Biochemist: The target is a type II toxin-antitoxin system RelE/ParE family toxin from Bacillales: MNRSIIWLPTVRAKLIQFRSERFTPEETFDFISQVVLEVEDYLMNPIIGKTYMEEFGEYKGITRIVVKKFRIYFEQVDGVFTIVALLFPGEK

The starting nanobody, numbered sequentially, is: DVQLVESGGGLVQPGGSLRLSCAASGFTFSDYGMGWFRQAPGKEREFIGAIEESGGPTYYADSEQGRFTISRDNSKNTLYLQMNSLRPEDTAVYYCAKSRSWLFGGAGGDGYNYWGQGTLVTVSS

Predicted complex (target, then binder):
């Protein structure tokens, strides 16, 4: 496979800050670990399922997917997928 | 080919300490998170903790009460587990595991794609 995935440092830092009143710290780390794995499985698949190009706002023109209610914004160049932004569930 | 080789296990008295090492080869060690697990006879595999690729954030299972410390030396491709105040209940085969990603593979083990053979730790007087 010629595909690779890069998570920008700012996106990594934001993701590990995720917290929920419904989760213990251990449950939170399991949850965000699964978000990372699902995003990578999704993007490494040669037939990417539903994607959406953002039409409005700060991320206009950037492709996104949704994983566990996280909005994941990425760019692709020559088989390299770069995760450039991420919004938490419910974040506007 | 990815290889993970644990070492440092052995017999230790209650209250003692051991440091386990996990030598990694066959992949870019500094790109991936790593985890430690253990399995006592007749029990399910238990998550101990994990460390992200740069050695910054670490995470420990709630059942581990500050007695264990995970570290890594990316220049030596080696993961460590320092175990202090050992108890007979810590007797198990200890495994290191490579995450599929830069972050932890999680506590359930599904996010780890390679595992070492294990090293036996026996805590007994």
């Amino acid at each position: 496979m010629n595909r690779s995935i890069i998570w920008l440092p700012t996106v990594r830092a934001k993701l590990i800050q995720f917290r929920s009143e419904r989760f213990t710290p251990e449950e939170t780390f399991d949850f965000i670990s699964q978000v990372v794995l699902e995003v990578e499985d999704y993007l490494m698949n040669p037939i990417i399922g539903k994607t959406y190009m953002e039409e409005f706002g700060e991320y206009k023109g950037i492709t996104r997917i949704v994983v566990k209610k996280f909005r994941i914004y990425f760019e692709q160049v020559d088989g390299v997928f770069t995760i450039v932004a991420l919004l938490f569930p419910g974040e506007k | 080919d990815v290889q993970l080789v644990e070492s440092g296990g052995g017999l230790v008295q209650p209250g003692g300490s051991l440091r386990l090492s996990c030598a990694a080869s066959g992949f870019t060690f500094s790109d991936y998170g790593m985890g430690w697990f253990r399995q006592a006879p007749g029990k399910e595999r238990e998550f101990i903790g994990a460390i992200e690729e740069s050695g910054g954030p670490t995470y420990y299972a709630d059942s581990e009460q500050g007695r264990f410390t995970i570290s890594r030396d990316n220049s030596k491709n080696t993961l460590y587990l320092q175990m202090n105040s050992l108890r007979p209940e810590d007797t198990a085969v200890y495994y290191c595991a490579k995450s599929r990603s830069w972050l932890f593979g999680g506590a359930g083990g599904d996010g780890y794609n390679y595992w070492g053979q294990g090293t036996l730790v026996t805590v007994s007087s």

Structural biologist: Every structure and binding effect here is computed rather than measured.

Biochemist: In the binder's CDR3, W102 rests on target W7, R12 and V36, while F104 contacts target F29 and S33. Is W102M+F104M a gain-of-affinity pair?

Structural biologist: No, predicted affinity is about unchanged, so the start remains the incumbent. The binder shifts, with M102's backbone hydrogen-bonding to target E40 and M104 covering target F29, I32, S33 and V36. Flexible methionines may compensate for the lost rings.

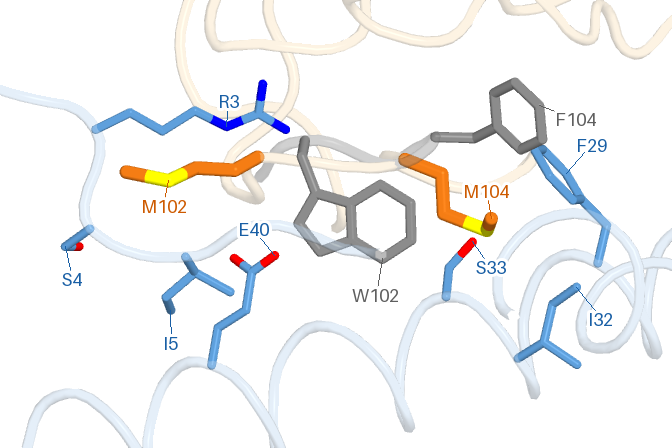
W102M+F104M near target F29, I32, S33 and E40, with the old binder overlaid on the new pose, old side chains gray, new ones orange and target residues blue. These views use one predicted model apiece and draw its polar contacts as dashes; the discussion ignores those that don't recur across predictions.

Biochemist: Binder R100 lies against target L37 and salt-bridges to D41. Is R100N an upgrade?

Structural biologist: No, a predicted downgrade. No reliable pose emerges, so contacts cannot explain it.

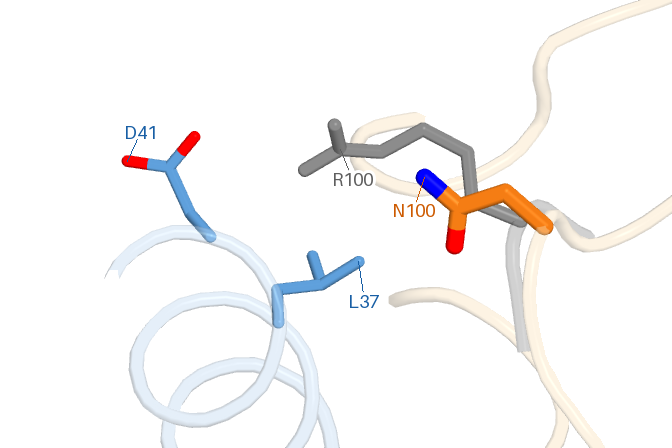
R100N with target L37 and D41.

Biochemist: Suppose someone swaps in R100K at that same site. Would that be an upgrade?

Structural biologist: More of a wash, as modelled. Lysine keeps target L37 without the salt bridge, suggesting that a long, positive side chain suffices.

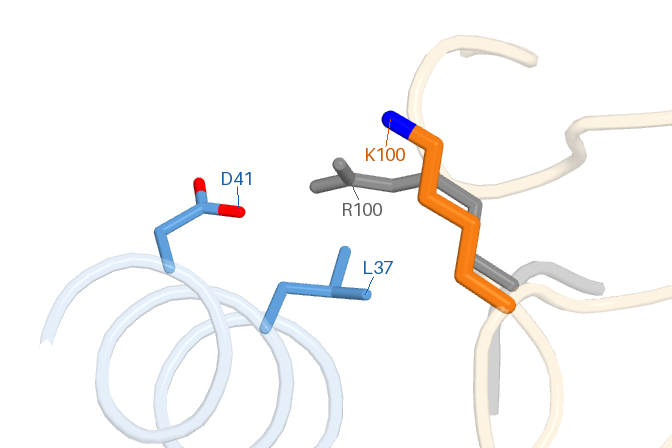
R100K with target L37 and D41.

Biochemist: In CDR2, E53 salt-bridges to target R12. What's the verdict on E53W?

Structural biologist: Favourable: predicted binding improves, making this the incumbent. Tryptophan lies against R12, while binder W102 gains target L15 and binder L103 gains target V36. The added packing may outweigh the lost charge pair.

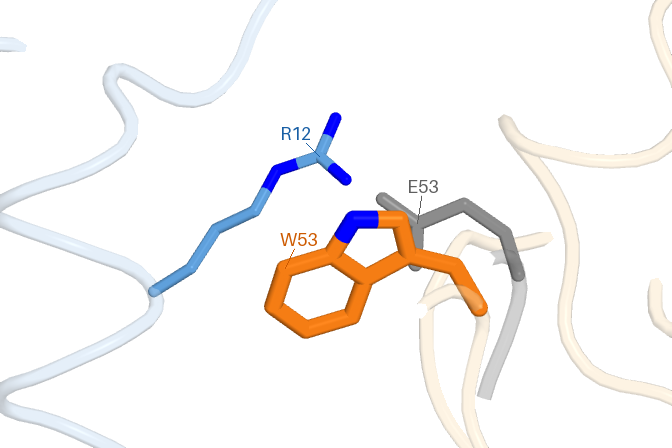
E53W with target R12.

Biochemist: With W53 leaning on target R12, is W53Q a gain-of-affinity substitution?

Structural biologist: Yes, predicted affinity improves greatly, and Q53 is carried forward. It only grazes R12, but binder P57 gains target I16, and binder Y59 hydrogen-bonds to target D30. A smaller neutral residue may let CDR2 settle better.

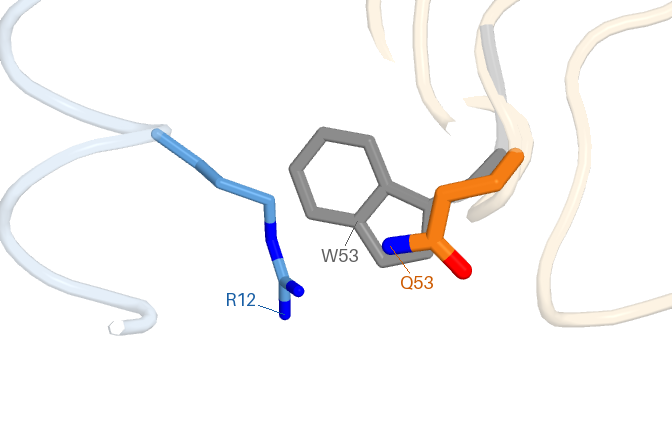
W53Q with target R12.

Biochemist: Binder Q53 grazes target R12, and binder G105 skims target Q34 and L37. Is Q53D+G105F an upgrade over the incumbent?

Structural biologist: No, a large predicted downgrade. D53 salt-bridges to R12 and F105 covers target D30, S33 and L37, but binder Y59 loses its D30 bond and binder P57 leaves target F29. Those losses may dominate, though neither substitution can be blamed alone.

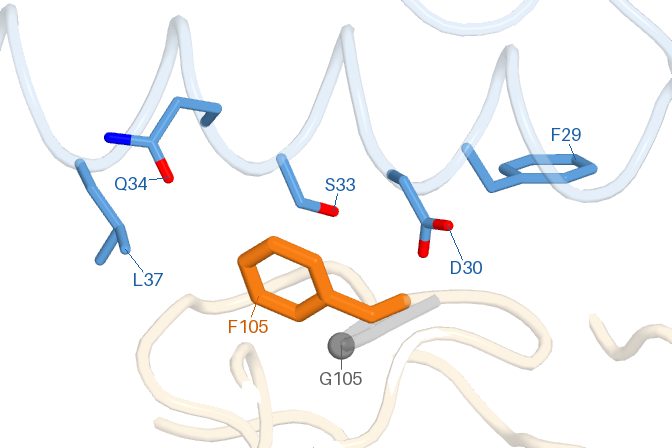
G105F near target D30, S33 and L37, with the old binder overlaid on the new pose.

Biochemist: Binder L103 nestles against target I32 and V36. Would swapping in L103V be an upgrade?

Structural biologist: No, a steep computed downgrade. Valine touches target S33 and V36 but misses I32, and binder P57 and Y59 lose contacts. It is probably too short to seat the loop the same way.

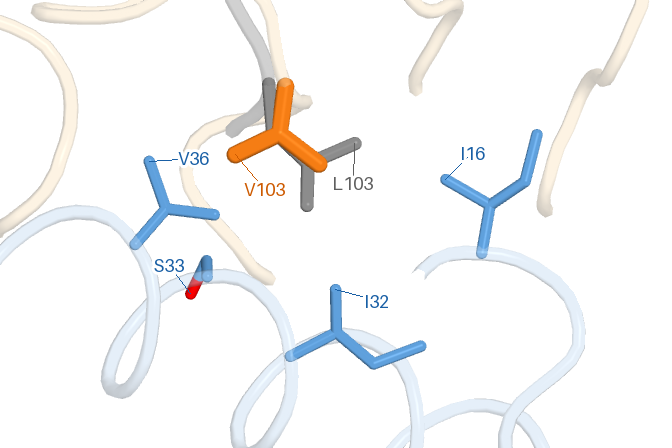
L103V with target I16, I32, S33 and V36.

Biochemist: Binder R100 contacts target L37 and D41, while G106 brushes target D30, S33 and Q34. What's the verdict on R100W+G106Q?

Structural biologist: Unfavourable, with much weaker predicted binding. W100 meets target L37 and E40, and Q106 hydrogen-bonds to target Q34 and the D30 backbone. The lost positive charge or lost contacts at binder P57 and Y59 may be responsible.

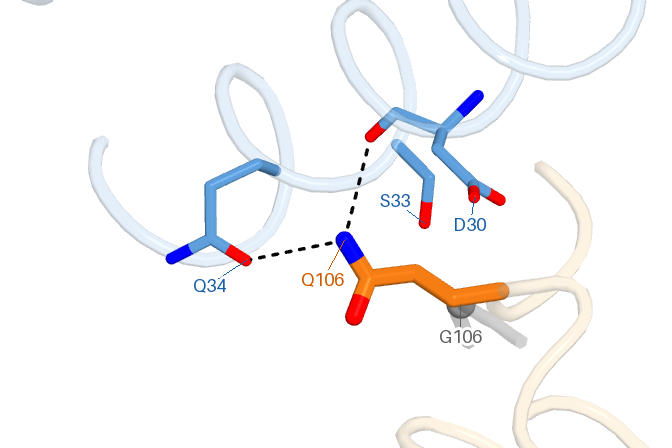
G106Q with target D30, S33 and Q34.

Biochemist: Binder P57 sits on target I16 and F29, while S101 hardly reaches target V36, L37 and E40. Does P57T+S101T gain affinity?

Structural biologist: Yes, predicted affinity improves, and this mutant becomes the incumbent. T57 keeps proline's partners, T101 packs against all three of its neighbours, and binder framework D62 gains hydrogen bonds to target T24 and E26. The extra methyl at 101 plausibly fills a gap, but the credit belongs to the pair.

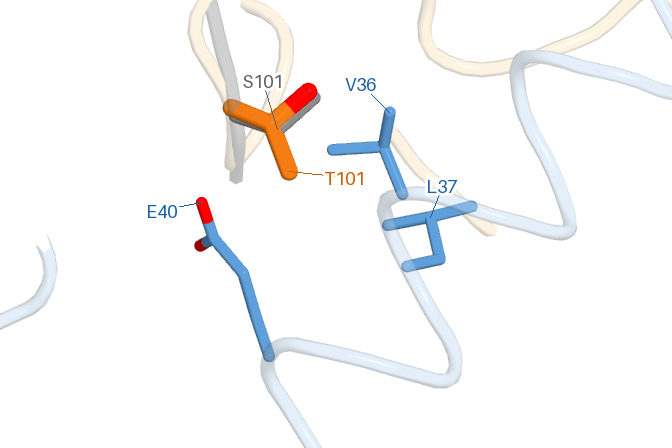
S101T with target V36, L37 and E40.

Biochemist: Binder Y59 touches target E26 and F29 and hydrogen-bonds to D30. Is Y59H an upgrade?

Structural biologist: No, a modelled downgrade. Histidine keeps the packing but not the hydrogen bond. Binder D62 also loses bonds to target T24 and E26, which may contribute.

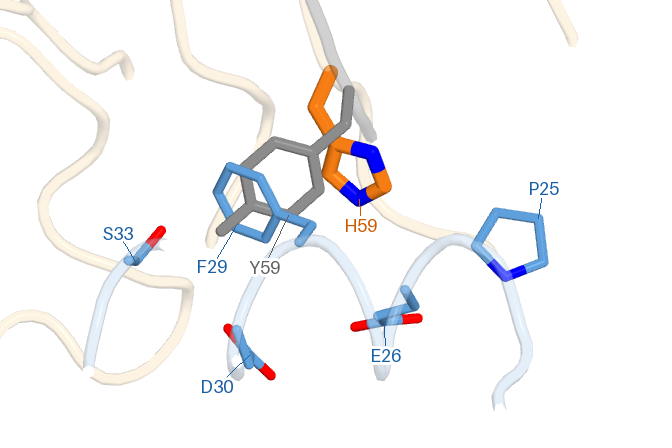
Y59H with target E26, F29 and D30.

Biochemist: Suppose Y59S replaces that same tyrosine. Would that be an upgrade?

Structural biologist: More of a wash in the predictions, so Y59 stays. Serine retains only target F29, so losing the D30 bond cannot by itself explain histidine's result. Binder D62's bonds survive here, which may be the difference.

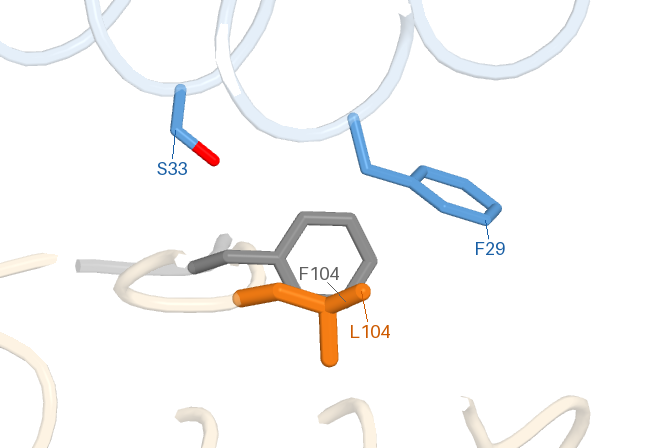
F104L with target F29 and S33.



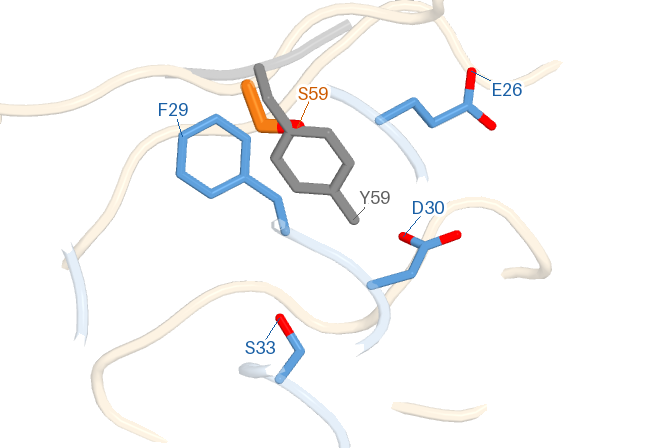
Y59S with target E26, F29 and D30.

Biochemist: Binder T57 contacts target I16 and F29, and binder F104 also rests on F29. What's the verdict on T57P+F104L?

Structural biologist: Unfavourable, with far weaker predicted binding and no dependable pose to explain it. Earlier incumbents accommodate P57, which casts suspicion on losing the F104 ring without isolating it.

Biochemist: Binder W102 spans target W7, R12, L15, I16 and V36, and L103 touches target I16, I32 and V36. Does W102T+L103V gain affinity?

Structural biologist: No, it reduces predicted affinity. The pose shifts, with T102 hydrogen-bonding to target E40 and V103 meeting target W7 and V36. Two small residues probably cover this hydrophobic patch poorly.

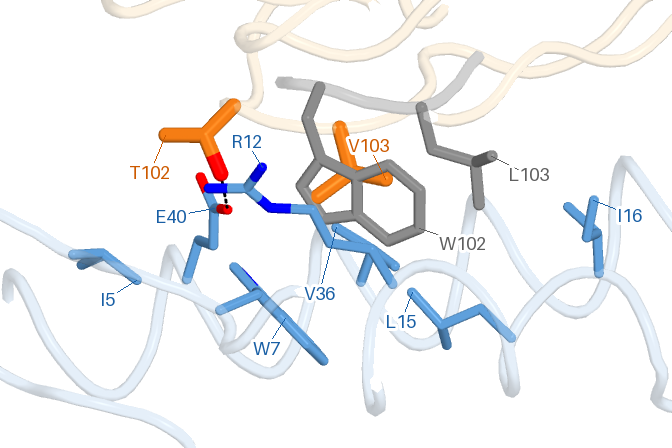
W102T+L103V with target W7, I16, V36 and E40.

Biochemist: Binder T57 lies on target I16 and F29, and G105 just brushes target L37. Is T57A+G105F an upgrade?

Structural biologist: No, a predicted downgrade. A57 keeps only I16, and F105 packs against target S33 and L37. Binder Y59 and D62 lose hydrogen bonds, so the added bulk may unsettle the interface, though alanine could share the blame.

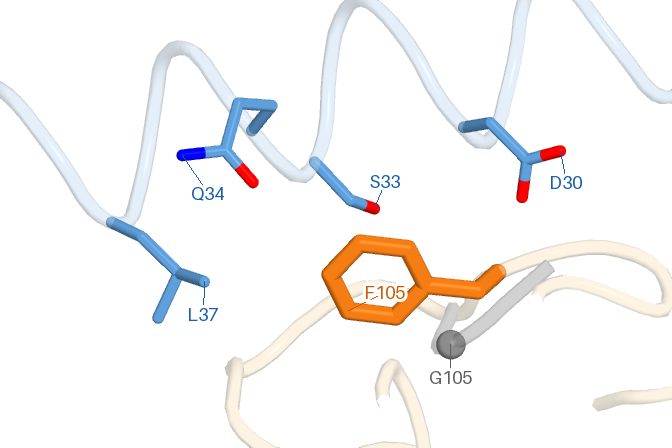
G105F near target S33 and L37, with the old binder overlaid on the new pose.

Biochemist: Given binder W102's reach across target W7, R12, L15, I16 and V36, would W102V alone be an upgrade?

Structural biologist: No, a computed downgrade. In a shifted pose, valine contacts only target W7 and E40. It seems to lack the reach of tryptophan or methionine.

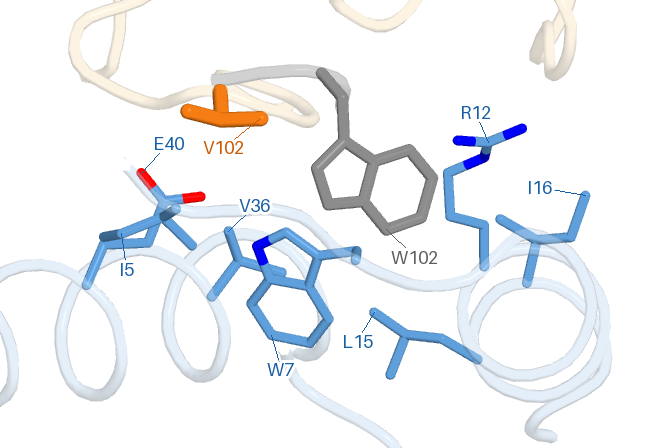
W102V with target W7, R12, V36 and E40.

Biochemist: Binder L103 fits among target I16, I32 and V36. What's the verdict on L103F?

Structural biologist: Unfavourable, with weaker binding expected. The ring adds target F29 and S33, but binder E52 leaves target I16, and hydrogen bonds to target D30 and T24 disappear. The extra bulk may displace neighbouring contacts.

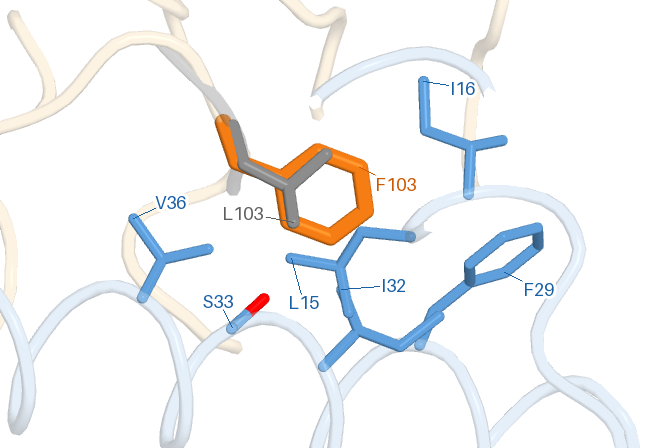
L103F with target I16, F29, I32, S33 and V36.

Biochemist: Binder G106 skims target D30 and S33, and A107's backbone bonds to that D30. Does G106K+A107R gain affinity?

Structural biologist: No, predicted affinity is essentially unchanged. K106 hydrogen-bonds to target Q34, and R107 salt-bridges to target E26 and D30. Losses at binder T57, Y59 and D62 may cancel those gains.

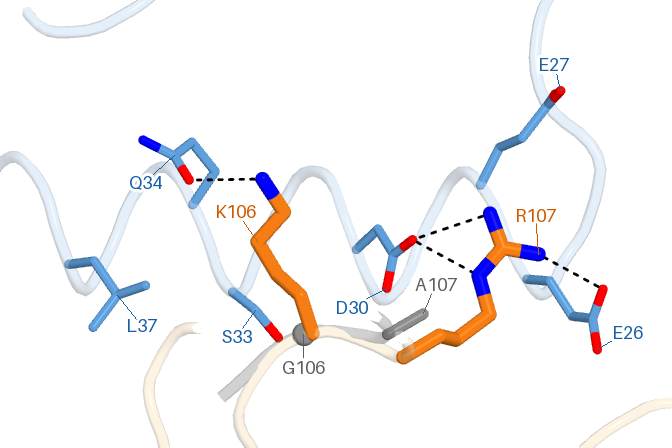
G106K+A107R with target E26, D30 and Q34.

Biochemist: Which mutant ranks best overall?

Structural biologist: E53Q+P57T+S101T, predicted to bind far better than the start: DVQLVESGGGLVQPGGSLRLSCAASGFTFSDYGMGWFRQAPGKEREFIGAIEQSGGTTYYADSEQGRFTISRDNSKNTLYLQMNSLRPEDTAVYYCAKSRTWLFGGAGGDGYNYWGQGTLVTVSS

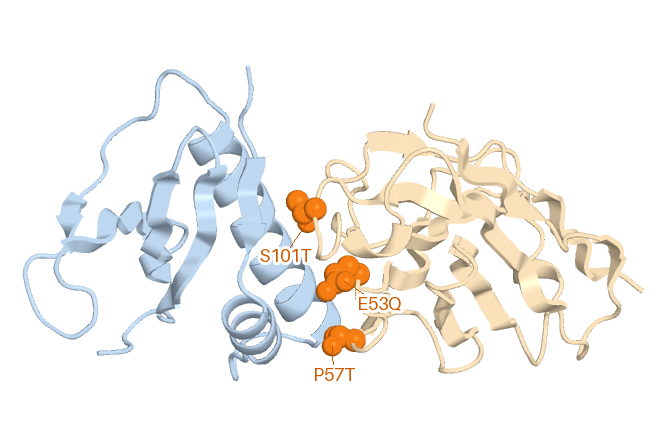
The final complex, with the target pale blue, the binder pale orange and side chains differing from the start as orange spheres.

Biochemist: What does this target want from a binder?

Structural biologist: The predictions favour hydrophobic coverage of its helices by CDR3: a large W102 reaching target W7 through V36, leucine at 103 against target I32, and F104 on target F29. Beside them, they favour arginine or lysine at 100, the threonine pair at 57 and 101, and neutral glutamine at 53. Binder Y59, D62 and the A107 backbone supply hydrogen bonds around target T24, E26 and D30, although serine is tolerated at 59.

They disfavour asparagine at 100, histidine at 59, valine at 102, and valine or phenylalanine at 103. Both mutants carrying F105 also fare worse, and extra salt bridges bring no predicted gain when existing contacts are lost with them.